Student: The target is 7,8-dihydroneopterin aldolase from a Lentisphaerota bacterium.

Target sequence: MENYDVIRITNLSTNCIIGVLPHERTYPQRLVIGLELMCDFTVAGSSDDLADTVDYGALSQAAVAIAQKSECKLLERLATLLANHCLSYRGVKAVVVQLEKPDALPDGAVASVVMKRGGF

Starting nanobody, numbered sequentially along the chain: QVQLQESGGGLVQAGGSLRLSCKASGILVSRNAMTWYRQAPGKERELVALILPSGRTNTVDSVKGRFTISRDNVQNTVYLEMNNLKPEDTAVYYCNAADGITLRQYWGQGTQVTVSS

Computed backbone of the complex, before any changes:
């Protein structure tokens, strides 16, 4: 069992083109992104140096940009793009990506896609 | 059997108003993405307004501020309030229902809107 430290980013919200239905190809809908970045905080915890940790601010901004530009049909495809992006950061050993289309179901119901990638 | 029945179209002077209705049977308007499309002669069909199962609505820029989509879940009906109508709004208006789970779509037969100058 890997014993990771975690950076958790929740409720990262944007509007983007996502889905296969004709109205989904035309109009942006709300997308909610959750990221868990599996890291090792040993050095940063000792050094108190920003250079020793993951720049999760920049990572998050780029994740939103990917969602806004990709125009994916499938949540699985967008999750793949986001996972690959997160894993490109030095210090991110594994990632969990969660994607939700909160407006697609009635009565407050939310379905999500959860994808795990990297060294679990 | 799923049916969508549009009504409320007709002839109106520029600057006037109409309310279109789309009565559904066999599906619930609350559980589908409900969309109004329009098609003018010789043109491609275009999306005008939509209401998502969550209740969130959108309208295209060309009708923003003039058209409003709404629904009545008890009557199982979707509406398009069209105000300050212009001759370029002349088209057949179609109601569409799309199920985000099954990916099935349903279309009404359309209702004609004609705006005279």
């Amino acid at each position: 069992m890997e014993n990771y430290d975690v950076i958790r980013i929740t409720n990262l919200s944007t509007n983007c083109i996502i889905g296969v239905l004709p109205h989904e190809r035309t109009y942006p809908q709300r997308l909610v992104i959750g990221l868990e970045l599996m890291c090792d905080f040993t050095v940063a915890g000792s050094s108190d140096d920003l250079a020793d940790t993951v720049d999760y601010g920049a990572l998050s901004q780029a994740a939103v940009a990917i969602a806004q530009k990709s125009e994916c049909k499938l949540l699985e495809r967008l999750a793949t793009l986001l996972a690959n992006h997160c894993l490109s950061y030095r210090g991110v050993k594994a990632v969990v990506v969660q994607l939700e289309k909160p407006d697609a179901l009635p009565d407050g119901a939310v379905a999500s896609v959860v994808m795990k990638r990297g060294g679990f | 059997q799923v049916q969508l029945q549009e009504s409320g179209g007709g002839l109106v002077q520029a600057g006037g108003s109409l309310r279109l209705s789309c009565k559904a049977s066999g599906i619930l308007v609350s559980r589908n993405a409900m969309t109004w499309y329009r098609q003018a002669p010789g043109k491609e069909r275009e999306l005008v307004a939509l209401i998502l199962p969550s209740g969130r609505t959108n309208t295209v820029d060309s009708v923003k501020g003039r058209f409003t989509i709404s629904r009545d879940n008890v009557q199982n009906t979707v509406y398009l309030e069209m105000n300050n109508l212009k001759p370029e709004d002349t088209a057949v208006y179609y109601c569409n229902a799309a199920d985000g789970i099954t990916l099935r779509q349903y279309w009404g037969q359309g209702t004609q809107v004609t705006v005279s100058s």

All structures and binding outcomes here are computed predictions, not measurements.

In the first round, is binding preserved in the Leu52Asn/Gly100Phe/Leu103Met variant?

Tutor: Yes, predicted binding is essentially preserved, and the starting design remains the current lead. In the binder's CDR3 loop, Phe100 reaches target Leu105 and Pro106, while Met103 keeps target Leu21 but gives up Val20. In CDR2, Asn52 rests against target Asp103 as leucine did. Elsewhere, a salt bridge to target Asp107 appears and some contacts with His23, Thr26 and Tyr27 go, so gains and losses may cancel.

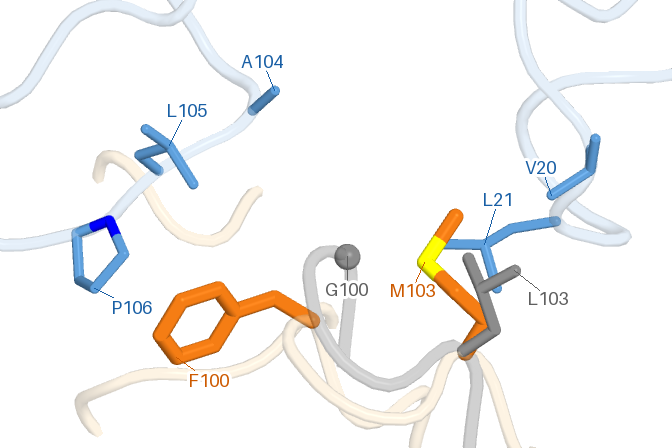
Leu103Met and Gly100Phe near target Val20, Leu21, Leu105 and Pro106, with old side chains gray, new ones orange and target residues blue. Dashes in these pictures mark polar contacts in a single prediction; a bond that most other predictions lack is treated as absent in the text.

Student: Is Ser30Trp/Ala98His/Asp99Ile predicted to improve on the current lead?

Tutor: No, it's a large step backward. Ala98 in CDR3 originally sits against target Leu21, while binder Ser30 and Asp99 only graze target Pro106 and Leu21, respectively. The variant cannot be placed reliably on the target. Added bulk may be the trouble, but no single edit can be blamed.

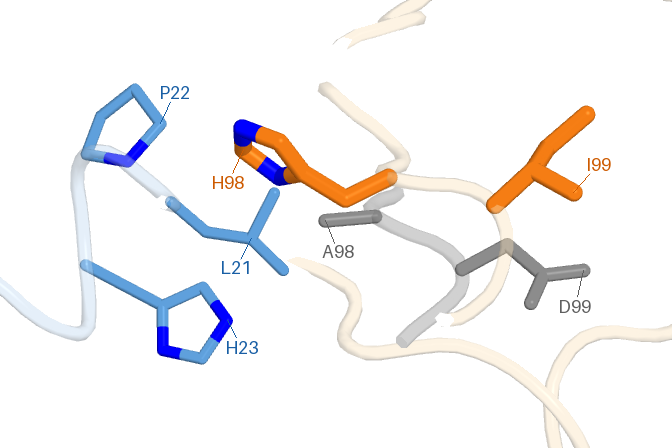
Ala98His and Asp99Ile beside target Leu21, Pro22 and His23.

Student: Is Gln105Ile harmful or helpful?

Tutor: Helpful, according to the prediction, and it becomes the current lead. This CDR3 position lies against target Pro22 before and after. A nonpolar isoleucine plausibly suits the proline ring better than a polar amide does, even though binder Leu47 loses touch with target Thr26.

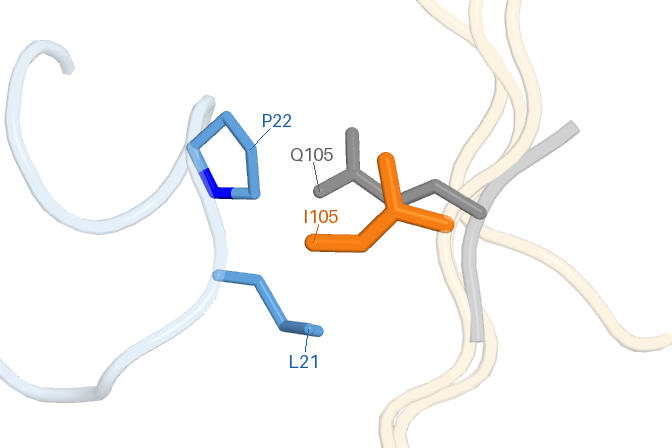
Gln105Ile beside target Leu21 and Pro22.

Student: True or false: Ala98Thr/Ile101Leu/Ile105Ala is expected to bind less tightly than the current lead.

Tutor: True, its predicted binding is weaker. Thr98 still meets target Leu21, but Leu101 loses isoleucine's hold on target Leu105, and Ala105 hardly reaches target Pro22. Binder Ala33 also leaves target His23. Thinner nonpolar packing probably outweighs the new contacts from binder Arg31 to target Pro106 and Asp107.

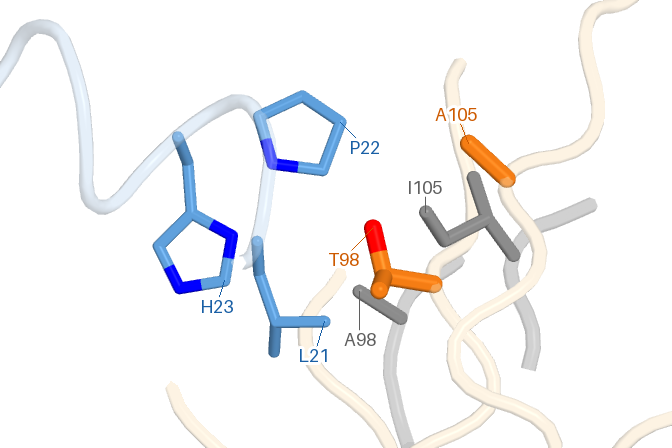
Ala98Thr and Ile105Ala near target Leu21, Pro22 and His23.

Student: How does Ala98Leu compare with the current lead?

Tutor: It probably underperforms by a wide margin. Alanine's methyl group fits against target Leu21, whereas leucine leaves the model without a trustworthy bound arrangement. I infer that space is tight here, which also fits the collapse of the histidine variant and the contact retained by the smaller threonine.

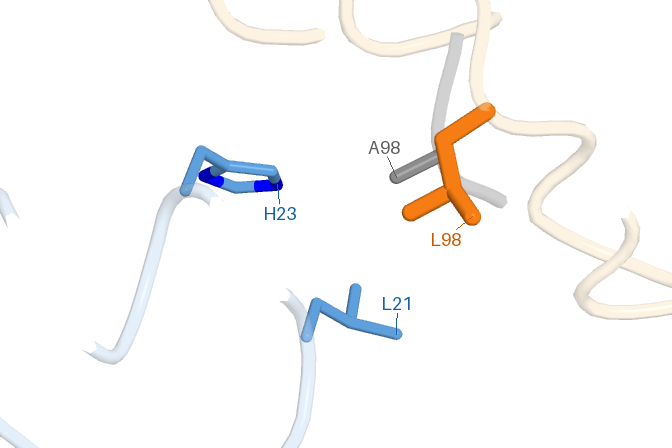
Ala98Leu beside target Leu21 and His23.

Student: Is binding gained or reduced with Leu52Phe/Pro53Leu/Gly100Asp?

Tutor: Greatly reduced, in the model. Phe52 keeps target Asp103 and adds Gln29, and Leu53 covers target Ala104, Leu105 and Pro106 as proline did. Asp100 presses on target Leu21, which glycine only brushed, but brings a negative charge near target Glu24. The binder shifts, parting its Ala33 from target His23 and its Ile101 from target Leu105. Repulsion and the loss of proline's rigidity could both contribute.

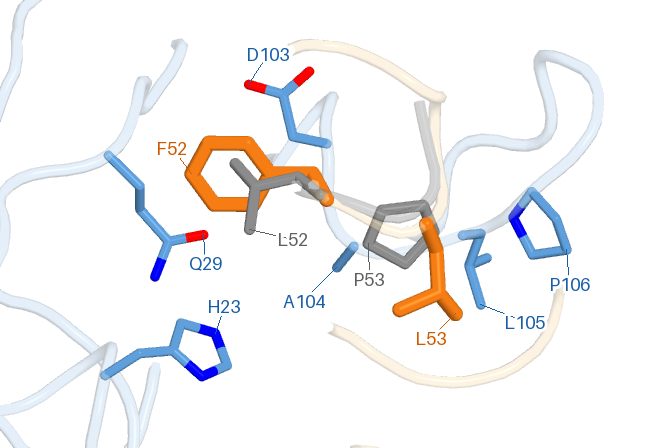
Pro53Leu and Leu52Phe with target Gln29, Asp103, Ala104, Leu105 and Pro106.

Student: Is binding preserved with Ser54Lys?

Tutor: No, it's predicted to drop. Ser54 in CDR2 nestles against target Asp103, making a backbone-to-backbone hydrogen bond and a further hydrogen bond. Lysine instead bonds to the target backbone at Pro102, Leu105, Asp107 and Ala109. Despite some gains elsewhere, binder Leu50, Arg56 and Ile101 lose their packing against target Tyr27, Asp103 and Leu105, respectively. The long side chain seems a poor substitute for serine's compact fit.

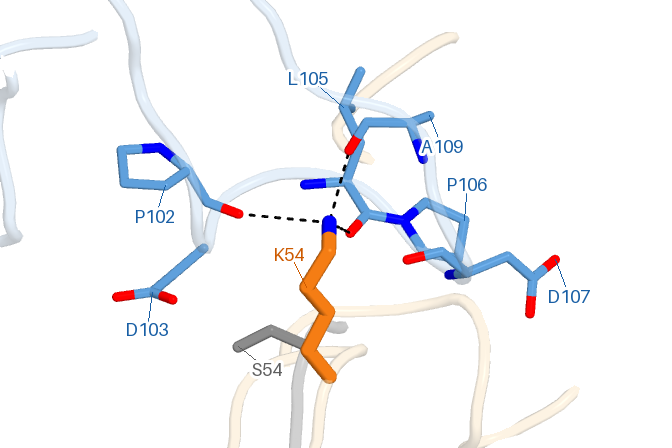
Ser54Lys among target Pro102, Asp103, Leu105, Asp107 and Ala109.

Student: Is Leu103Ile predicted to be an improvement?

Tutor: No, it's roughly equal, so leucine stays. In the current lead, this CDR3 residue touches target Val20, and isoleucine touches both Val20 and Leu21. The two side chains share size and oily character, which may explain why the added contact makes little difference.

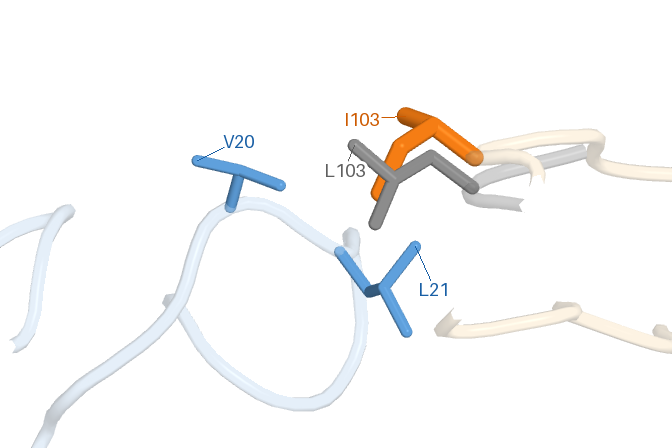
Leu103Ile beside target Val20 and Leu21.

Student: Does Ser54Gly harm or help?

Tutor: It harms predicted binding. Glycine keeps the backbone hydrogen bond to target Asp103 but loses the other bond and the packing, and binder Arg31 reaching target Pro106 and Asp107 doesn't compensate. Together with the lysine result, this suggests that serine's small hydroxyl side chain is what suits the aspartate.

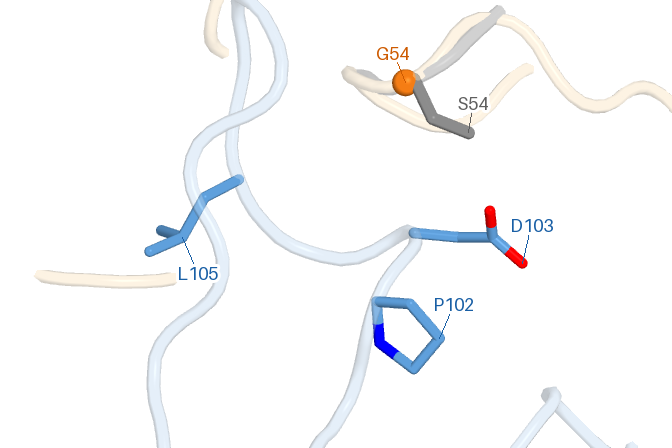
Ser54Gly near target Pro102, Asp103 and Leu105.

Student: True or false: Thr57Ile weakens predicted binding.

Tutor: False; computed binding is roughly equal, and the edit isn't kept. Neither residue at this CDR2 position makes lasting contact with the target. Binder Ser54 loses its backbone bond to target Asp103, perhaps offset by binder Arg31 engaging target Pro106 and Asp107, and binder Leu50 meeting target His23.

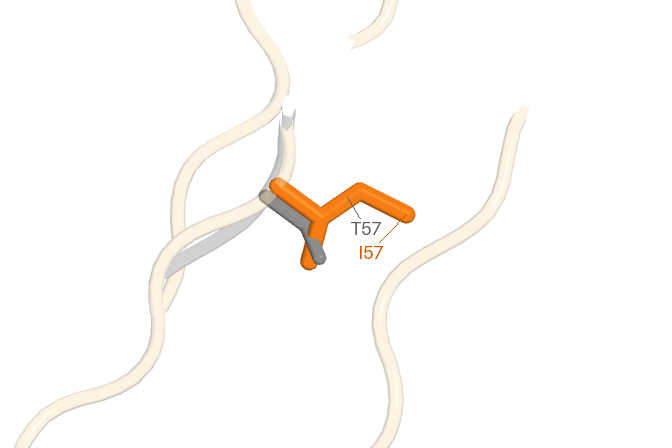
Thr57Ile, with no target residue close enough to be drawn.

Student: Evaluate Gly100Gln against the current lead.

Tutor: It probably outperforms it, and is carried forward alongside Ile105. Where glycine merely skimmed target Leu21, glutamine hydrogen-bonds to target Lys101 and lies against Ala104. Its neutral amide apparently supplies a polar partner that phenylalanine couldn't, without aspartate's repulsion from target Glu24, though both of those came with other edits.

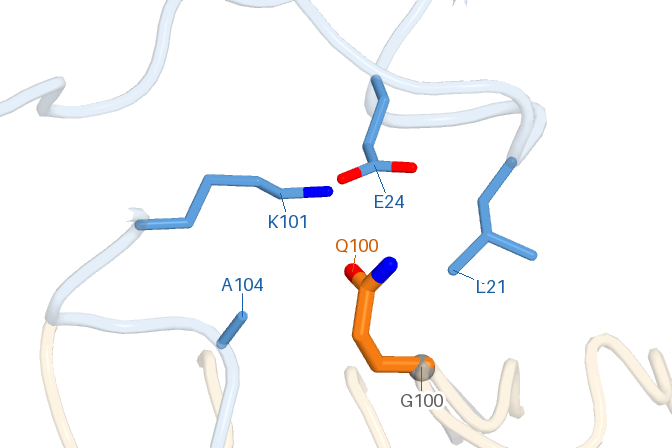
Gly100Gln among target Leu21, Glu24, Lys101 and Ala104.

Student: Is binding gained or reduced with Ser30Arg/Thr59Ser/Asp99Asn?

Tutor: Gained, by prediction, so all three edits join the current lead. In CDR1, Arg30 replaces a faint touch on target Pro106 with a salt bridge to Asp107. In CDR2, Ser59 turns a marginal contact with target Tyr27 into a backbone hydrogen bond. Asn99, like aspartate, scarcely meets target Leu21. Binder Gln100 also gains a hydrogen bond to target Glu24, while binder Ile105 slips off target Leu21. The new polar contacts may explain the gain, but the credit can't be divided.

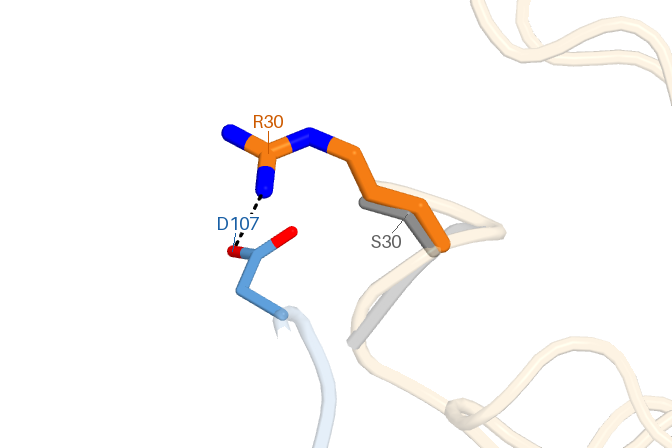
Ser30Arg beside target Asp107.

Student: Is binding preserved with Pro53Leu alone?

Tutor: No, modelled binding falls sharply. Leucine still covers target Ala104, Leu105 and Pro106, but binder Ser54 loses its backbone bond to target Asp103, binder Gln100 its bond to target Lys101, and binder Ile101 its contact with target Leu105. Proline's compact, rigid ring probably shapes CDR2 so that the surrounding contacts line up.

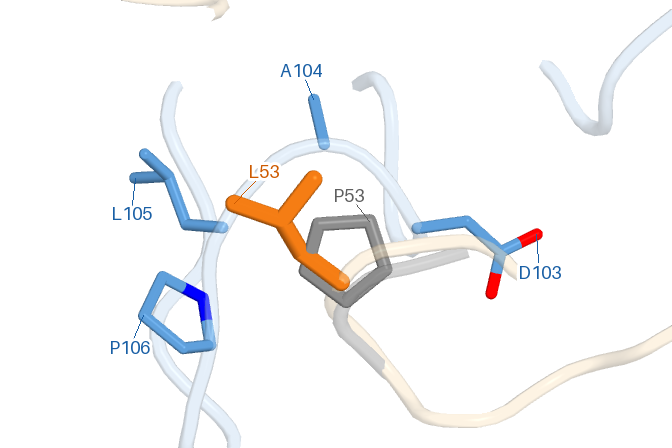
Pro53Leu with target Asp103, Ala104, Leu105 and Pro106.

Student: Would Leu50Val/Pro53Tyr/Asn58Arg be predicted to improve on the current lead?

Tutor: No, it's a major step backward. In the current lead, Leu50 contacts target His23 and Tyr27, Pro53 sits on target Ala104 through Pro106, and Asn58 meets target Tyr27. With these CDR2 residues replaced, no dependable complex emerges. Losing proline may be enough, given the previous round, but the other edits could contribute.

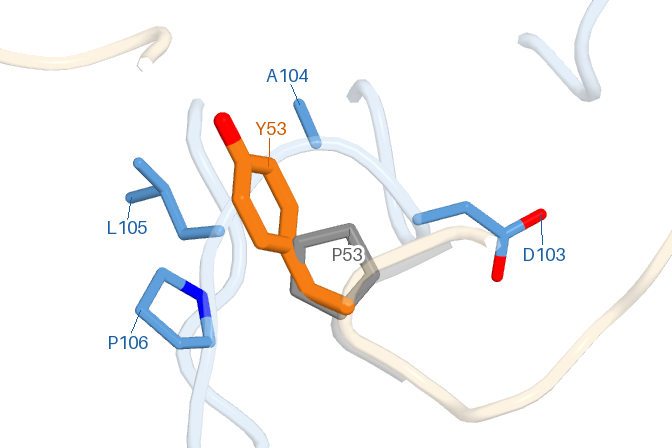
Pro53Tyr with target Asp103, Ala104, Leu105 and Pro106.

Student: Is Leu52Tyr harmful or helpful?

Tutor: Neither, the prediction suggests, so Leu52 remains. Tyrosine keeps the contact with target Asp103 and extends to Gln29, while binder Gln100 loses its bond to target Glu24, possibly an even trade. Every residue tried at binder position 52 reaches that aspartate, so the position looks tolerant.

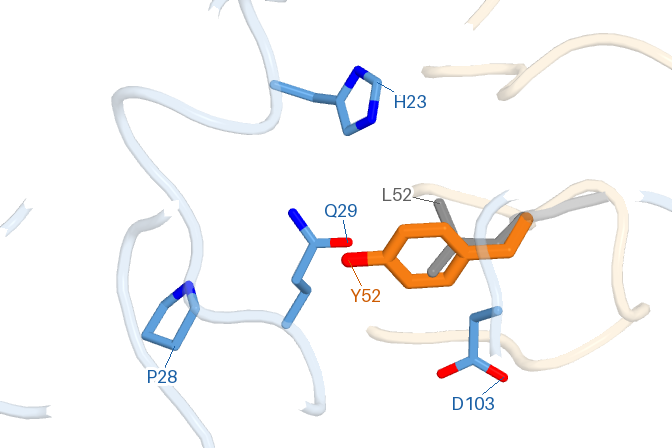
Leu52Tyr near target His23, Pro28, Gln29 and Asp103.

Student: True or false: Asn58Gly is expected to bind less tightly than the current lead.

Tutor: False; it's predicted to bind more tightly, and becomes the current lead. Asparagine leans on target Tyr27, whereas glycine hardly touches it, so the contacts don't explain the gain. Glycine might relieve crowding or backbone strain in CDR2, but that is conjecture.

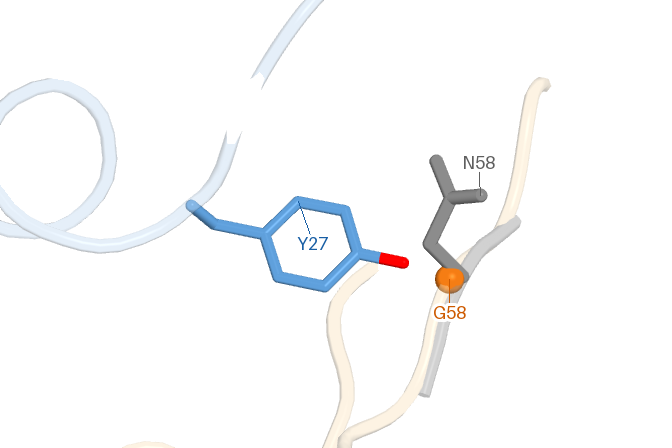
Asn58Gly beside target Tyr27.

Student: How does Leu50Phe fare against the current lead?

Tutor: It probably underperforms, so leucine is retained. Binder Leu50 spans target His23 and Tyr27, but phenylalanine keeps only Tyr27. A broad, flat ring may fit this spot less well than a branched aliphatic side chain.

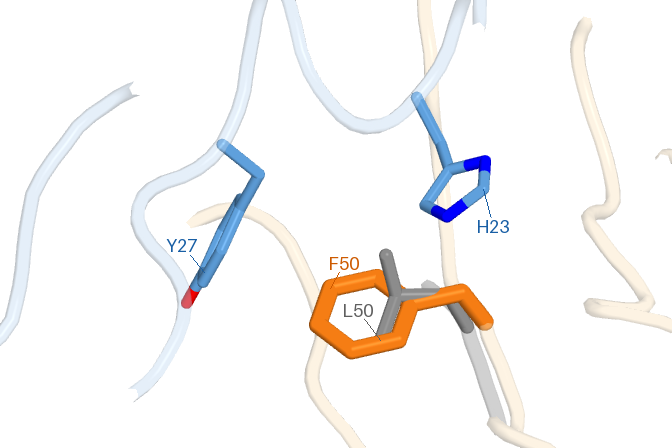
Leu50Phe beside target His23 and Tyr27.

Student: Which design is best overall?

Tutor: The one carrying Ser30Arg/Asn58Gly/Thr59Ser/Asp99Asn/Gly100Gln/Gln105Ile. It is predicted to be far better than the starting nanobody, and its interface is modelled with confidence.

Final sequence: QVQLQESGGGLVQAGGSLRLSCKASGILVRRNAMTWYRQAPGKERELVALILPSGRTGSVDSVKGRFTISRDNVQNTVYLEMNNLKPEDTAVYYCNAANQITLRIYWGQGTQVTVSS

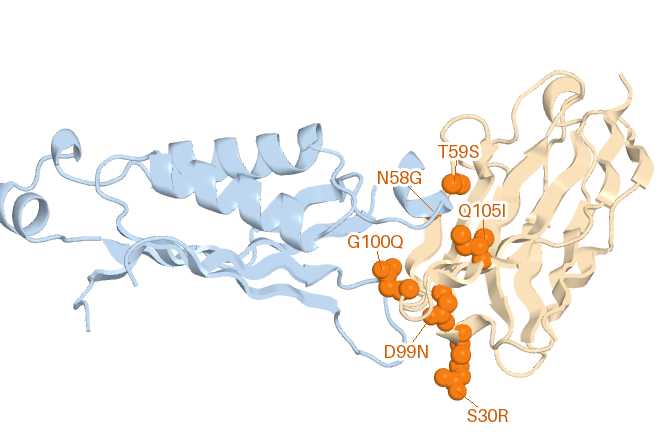
The whole final complex, with the target pale blue, the binder pale orange and side chains that differ from the start as orange spheres.

Student: What does this target want from a binder?

Tutor: The predictions favor a binder that holds two patches. Along the target stretch from Lys101 to Asp107, they favor a rigid Pro53 against target Ala104 through Pro106, a small hydrogen-bonding Ser54 at target Asp103, and a neutral, polar Gln100 reaching target Lys101 and across to Glu24. Binder Ile101 adds nonpolar cover for target Leu105. Binder Arg56 and Arg30 pair with target Asp103 and Asp107, respectively, though neither arginine is tested alone.

Along target Val20 to Tyr27, they favor nonpolar side chains of suitable size: a small Ala98 at target Leu21, Ile105 at target Pro22, and Leu50 across target His23 and Tyr27, with glycine at binder position 58.

They argue against bulk at binder position 98, replacing Pro53 or Ser54, phenylalanine at 50 and, less certainly, a negative charge at 100. The single swaps at binder positions 52, 57 and 103 change little. An added contact is no guarantee of better predicted binding, especially when established contacts are lost in exchange.